How does a small protein grip a surface of beta strands, where backbone groups need hydrogen-bond partners and nonpolar side chains need cover from water? That is the problem posed by this site on a phage tail tube protein from Xanthomonadaceae.

The target sequence is: MANPLKRMGKATIKVGDVTVESMPGATLSPGGIARTTVNGANKVLGFTETPAPSHLEFSVAVKRGFQPSSLHTDNASIVFTTDTGQVYTISNAWSLNAPNMDSGAGTAAYVFEGPEATEVVG

The starting minibinder, 74 residues long, is: SDYYYKFLKRMGLEEHDRIVRKMVKALKNGDDKRLKKLVKKYRKVKKKNPGASFLQVLDEDGNVILEVAKVKDN

Structure prediction before any mutation:
Amino acid sequence: MANPLKRMGKATIKVGDVTVESMPGATLSPGGIARTTVNGANKVLGFTETPAPSHLEFSVAVKRGFQPSSLHTDNASIVFTTDTGQVYTISNAWSLNAPNMDSGAGTAAYVFEGPEATEVVG
Amino acid sequence: SDYYYKFLKRMGLEEHDRIVRKMVKALKNGDDKRLKKLVKKYRKVKKKNPGASFLQVLDEDGNVILEVAKVKDN
């Protein structure tokens, strides 16, 4: 007999007006200053800095009525909250490419990038 | 579309979602003061029902083009 308290459904995704079944979660890299240590022959000389963009990846299940191009945009506002309570925001984000379609898995993979994400401290 | 909202209701996440929607609109409008206030409110609601994460994306015209809600396994 199934336990009536058993939790059902782990995630849901809605793209525009189309709801699709859950996929593995989104991955956010906040970006910002990346540093590389510079070593000399016998001592550490210092470091260099390069800017890194914020980077967001996710996949959606492709179903009847889903239009993959609907997520291809060049000026998006993004809010991402974590299960532990962190809140990240990205202003002026853009999708990198047309989605990568995987007919075997029935998914479309998307990448957004933007300026360094802001962690909202509250 | 009602799958998403039925999921929210089933998981007790309706208020979380309402706040996140307001956060992304405040972000788009550049209203940093309101955004910080909403994050405080969200954290209070999340304390009562932890284990959820959200992702929302607005396009330039203010349309919500992506909404993800996820609950961690126990």

All structures and binding effects here are computed, not measured. In the starting model, the binder's first strand pairs with target S77, V79 and T81, its second pairs with target T12, K14 and G16, and three helices add side-chain contacts. Each round alters the best design so far, and residues are the binder's unless marked as the target's.

E60 bonds to the backbone of target N75, near the like charge of target D74, and second-strand L66 rests against target F58 and L71. Is E60Y with L66Q favourable for binding? It is predicted to be strongly unfavourable. Y60 still touches target N75 but loses the bond, Q66 meets target V60 and L71, and the binder shifts, shedding first-helix contacts. A polar amide among nonpolar side chains may be costly, though either substitution could be responsible.

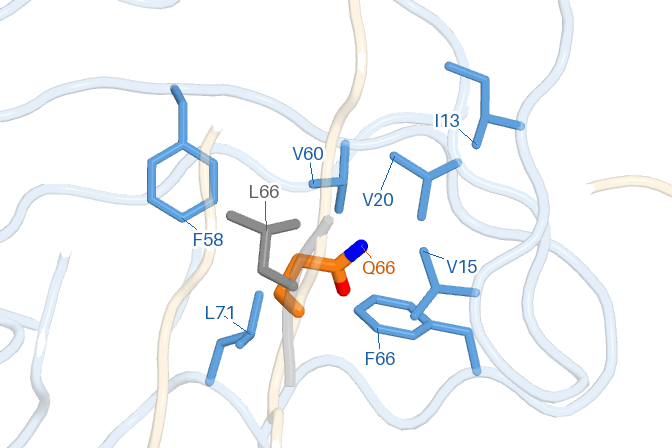
L66Q is shown with the old side chain gray, the new one orange and target residues, including F58, V60 and L71, blue. In every panel, a dashed line is a polar contact in that particular model; some don't hold up in repeat predictions, and the text doesn't count them.

Loop residues P50 and N63 have no lasting contact with the target. Does P50A with N63D bind worse than the best design so far? No, it is predicted to bind better, and both substitutions are kept. Neither new residue engages the target, while V57 gains target F112 and K46 lets go of target D83 and G85. The loops may settle more comfortably, but the contacts offer no clear explanation.

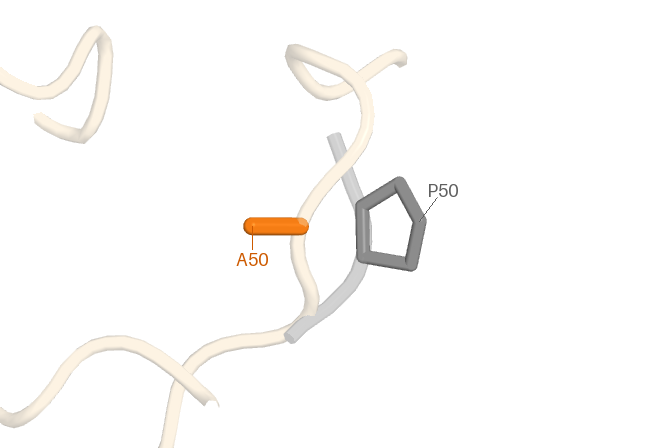
P50A is shown with the old binder laid onto the new pose and no target residue near enough to draw.

D61, also in a loop, has no steady target partner. Is the D61N variant better, worse or tied? Far worse, by prediction. N61 stays clear too, yet the second helix loses contacts with target S77 and V79 as M23 moves to target V87. The aspartate's charge may help organise the binder itself.

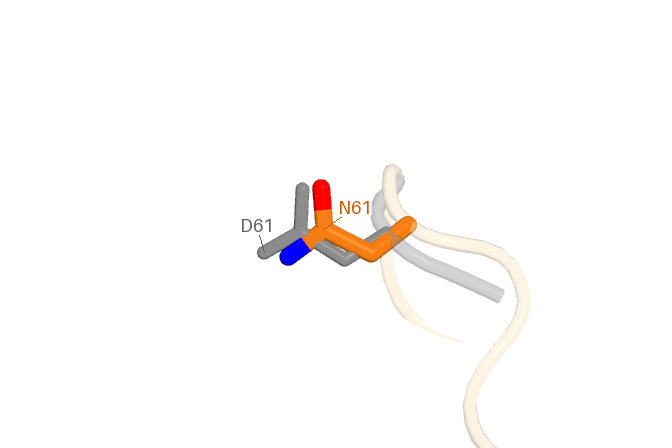
D61N is shown with no target residue within drawing range.

First-helix F7 lies on target K10, A11 and T12, and second-helix L27 on target S77 and T89. What does F7I with L27F do to affinity? It lowers predicted affinity sharply. F27 adds target V79, but I7 only grazes target V20, and Y3 and Y4 lose contacts as the binder shifts. Removing one ring or accommodating the other may unseat the first helix.

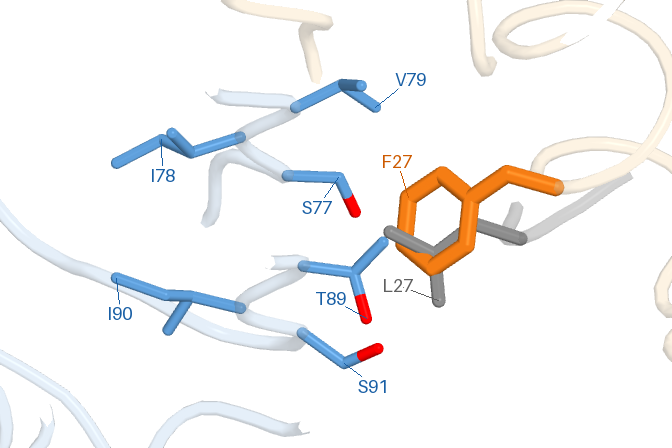
L27F is shown beside target S77, V79 and T89.

Loop residue V64 brushes target G16, and second-strand K70 touches target A11. Is V64I with K70Y good or bad for binding? Neither: the prediction is about level, and the pair is not kept. I64 has no steady partner, while Y70 covers target A11, P24 and G25. Second-helix losses at target S77 and V79 may offset the ring's wider reach.

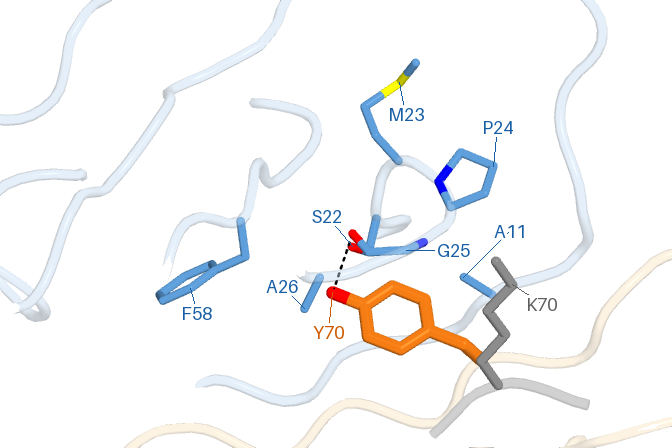
K70Y is shown near target A11, P24 and G25.

In the first strand, L55 nestles against target L56 and F80, and L58 pairs with the backbone of target S77. Does L55M with L58P improve affinity? No, expected affinity is far poorer, and the binder cannot be placed reliably. Proline is the likelier culprit, since it lacks the amide hydrogen used in strand pairing, but the methionine is not tested separately.

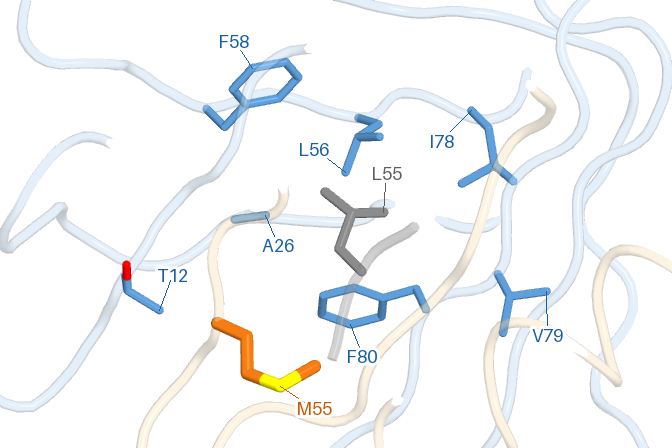
L55M is shown laid onto the earlier design's pose, near target L56, F58 and F80.

K70 still rests on target A11. Is K70Y alone favourable or unfavourable? Unfavourable, the prediction says. Y70 touches only target A11, while V24 loses target S77 and V57 loses target F112. Here the ring seems to add little, which suggests that V64I was compensating in the earlier pair.

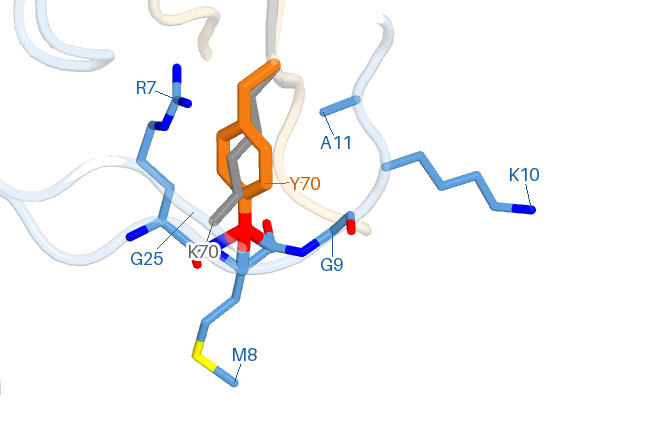
K70Y is shown with target K10, A11 and G25.

K70E reverses the charge of that same lysine beside target A11. Is this variant worse at binding than the best design so far? Yes, it is computed to be much worse, with no dependable bound arrangement. The added negative charge may be unwelcome, but there are no contacts to confirm this.

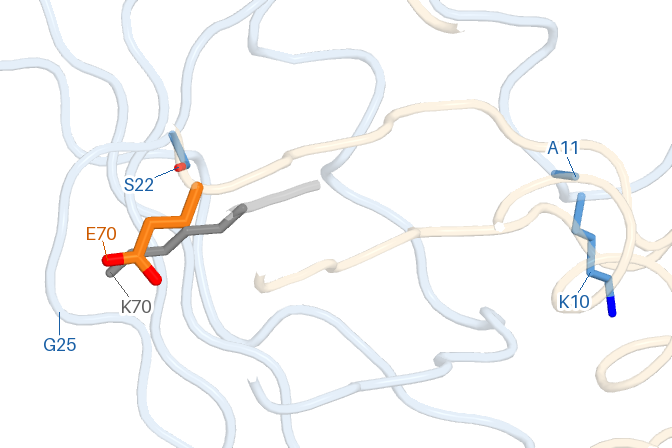
K70E is shown near target K10, A11, S22 and G25.

First-strand Q56 pairs with the backbone of target V79, and K70 touches target A11. Does Q56I with K70E come out better, worse or tied? Predicted binding is tied, so the design stays unchanged. I56 keeps the backbone bond and E70 touches target A11. Against K70E alone, Q56I recovers the loss, perhaps because beta-branched isoleucine favours a strand shape.

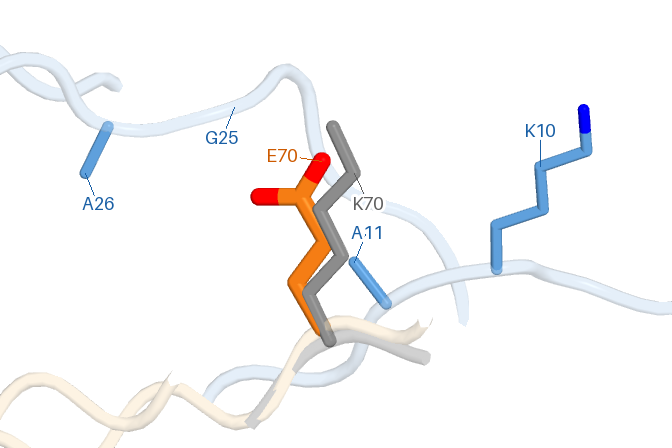
K70E is shown alongside target K10, A11, G25 and A26.

Second-helix M23 leans on target V79, and third-helix L35 on target V120. Is M23I with L35T good or bad for binding? Very bad, as modelled, and no convincing complex emerges. Both new residues are beta-branched, which helices tend to disfavour, and threonine offers a valine less nonpolar surface. Either substitution could be to blame.

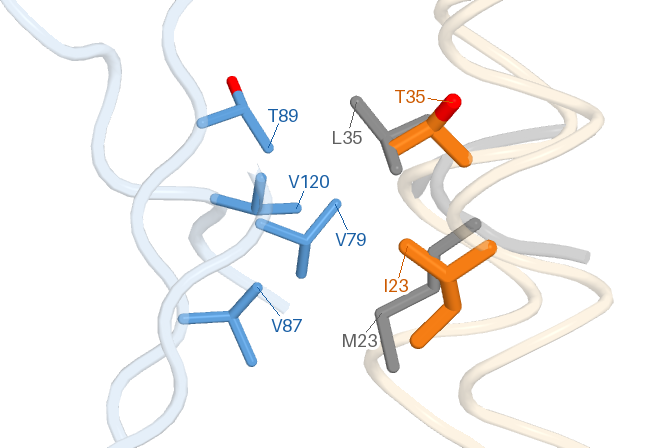
M23I and L35T are shown with target V79, V87, T89 and V120.

F7 covers target K10, A11 and T12, while first-strand F54 touches target T81 and bonds to it through the backbone. Does F7V with F54Y give better affinity? No, predicted affinity is much poorer, and the binder's placement is uncertain. Both rounds that shrink F7 fare badly, hinting that its ring matters, though neither isolates it.

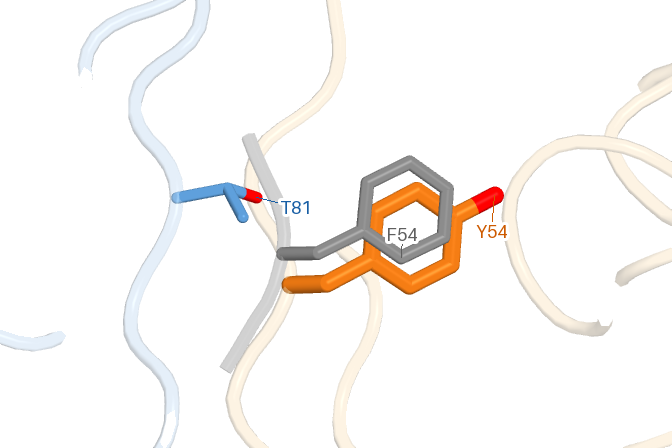
F54Y is shown next to target T81.

Q56 pairs with target V79, and K70 sits against target A11. Is Q56Y with K70Y favourable or unfavourable? It is predicted to be favourable, and both are carried forward. Y56 retains the backbone bond, and the binder shifts so that Y70 lies on target V18, G25 and A26 and hydrogen-bonds to the backbone of target S59. Several first-helix contacts are given up. Since K70Y alone does harm, Y56 makes the difference in this pair, possibly by favouring a position where Y70 can use both ring and hydroxyl.

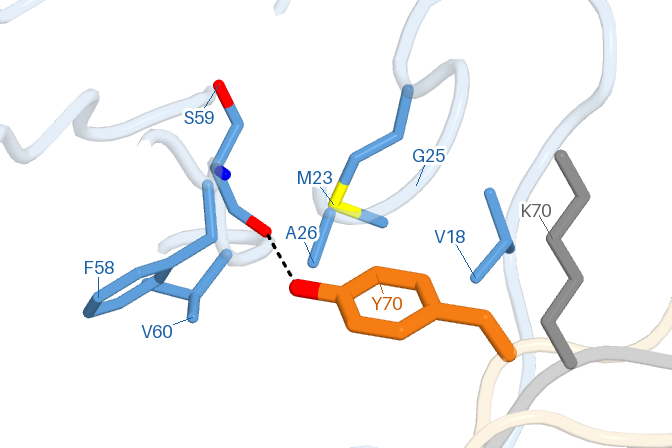
K70Y is shown among target V18, G25, A26 and S59.

D2, in the loop before the first helix, makes no regular target contact. Does the D2N variant bind worse than the best design so far? No, modelled binding is better, and D2N is kept. N2 finds no partner either, and R43 loses its bond to the backbone of target V120, so the contacts do not explain the gain.

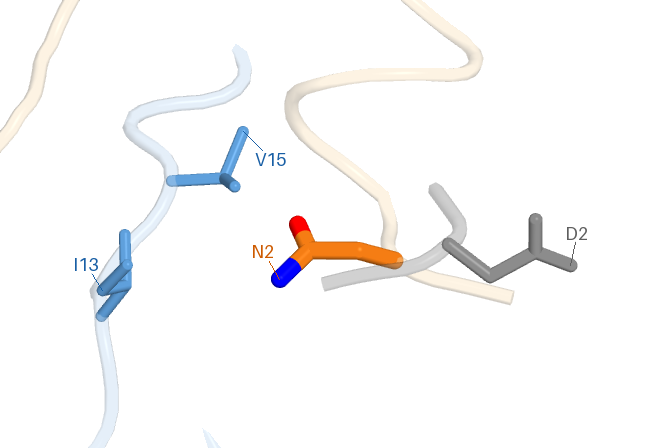
D2N is shown with target I13 and V15.

Third-helix K46 now lacks a steady partner, while L66 fits against target F58, V60 and L71. Is K46A with L66I better, worse or tied? It is predicted to be worse. A46 skims target D83 and G85, and I66 keeps target F58 and L71 but loses target V60. Leucine's shape may fill this patch better, although removing the lysine could also matter.

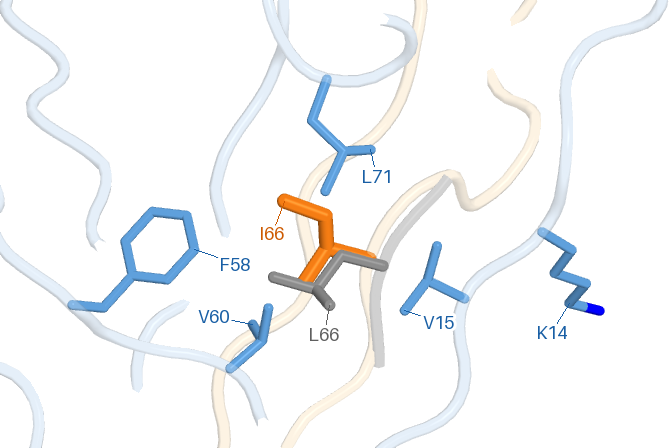
L66I is shown beside target F58, V60 and L71.

First-helix Y4 rests on target V15, and second-strand A69 just reaches target G16. What does Y4W with A69V do to affinity? It lowers the computed affinity. W4 meets target T12 and V69 pairs with that residue's backbone, as the binder regains several starting contacts. The shift costs L66 its contact with target V60 and Y70 its bond to target S59, which may outweigh the restored pairing.

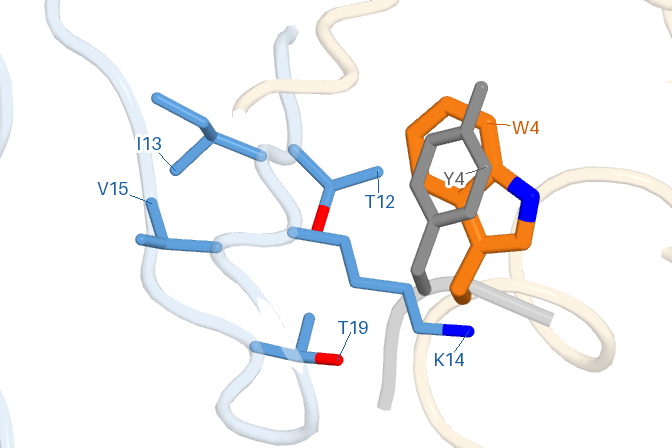
Y4W is shown near target T12, K14 and V15.

First-helix R10 has no stable target contact, and loop residue K72 lightly touches target D83. Is R10Q with K72V good or bad for binding? Bad, according to the prediction. Q10 remains unengaged and V72 still grazes target D83, so the contacts reveal little. Losing two positive charges may weaken longer-range attraction to acidic target residues.

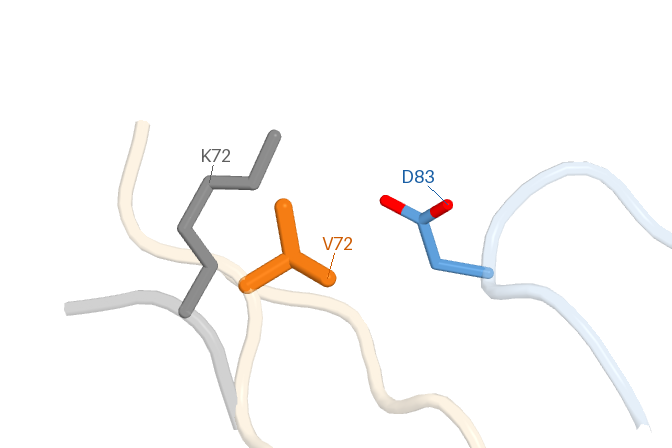
K72V is shown beside target D83.

The best design overall carries D2N, P50A, Q56Y, N63D and K70Y, and is predicted to bind far better than the start, through a confidently modelled interface.

Its sequence is: SNYYYKFLKRMGLEEHDRIVRKMVKALKNGDDKRLKKLVKKYRKVKKKNAGASFLYVLDEDGDVILEVAYVKDN

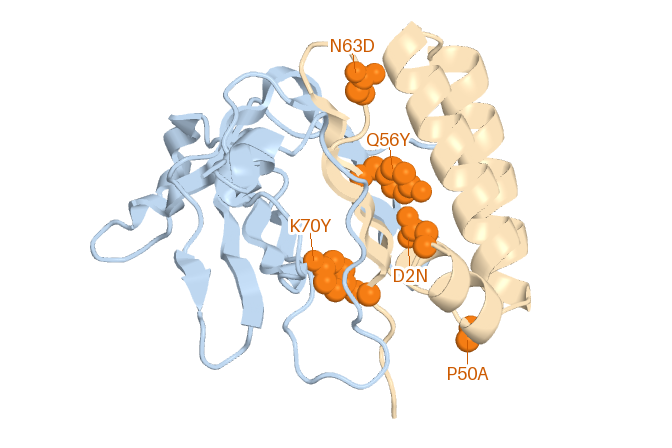
The final complex is shown with the target pale blue, the binder pale orange and side chains that differ from the start as orange spheres.

The predictions favour a binder whose strand pairs with target T81, V79 and S77 through positions 54, 56 and 58, with nonpolar side chains around it. L55 covers target L56, F58 and F80, L66 covers target F58, V60 and L71, and helical M23, V24, L27, L35 and V39 shield target V79, V87, T89 and V120. They favour tyrosine at 70, reaching target G25, A26 and S59, when tyrosine also occupies 56. Away from direct contact, they prefer N2, D61 and the pair A50 and D63. With less certainty, because these substitutions come in pairs, they argue against proline in the pairing strand, glutamine or isoleucine at 66, beta-branched residues at 23 and 35, a smaller side chain at 7, and removing the positive charges at 10 and 72.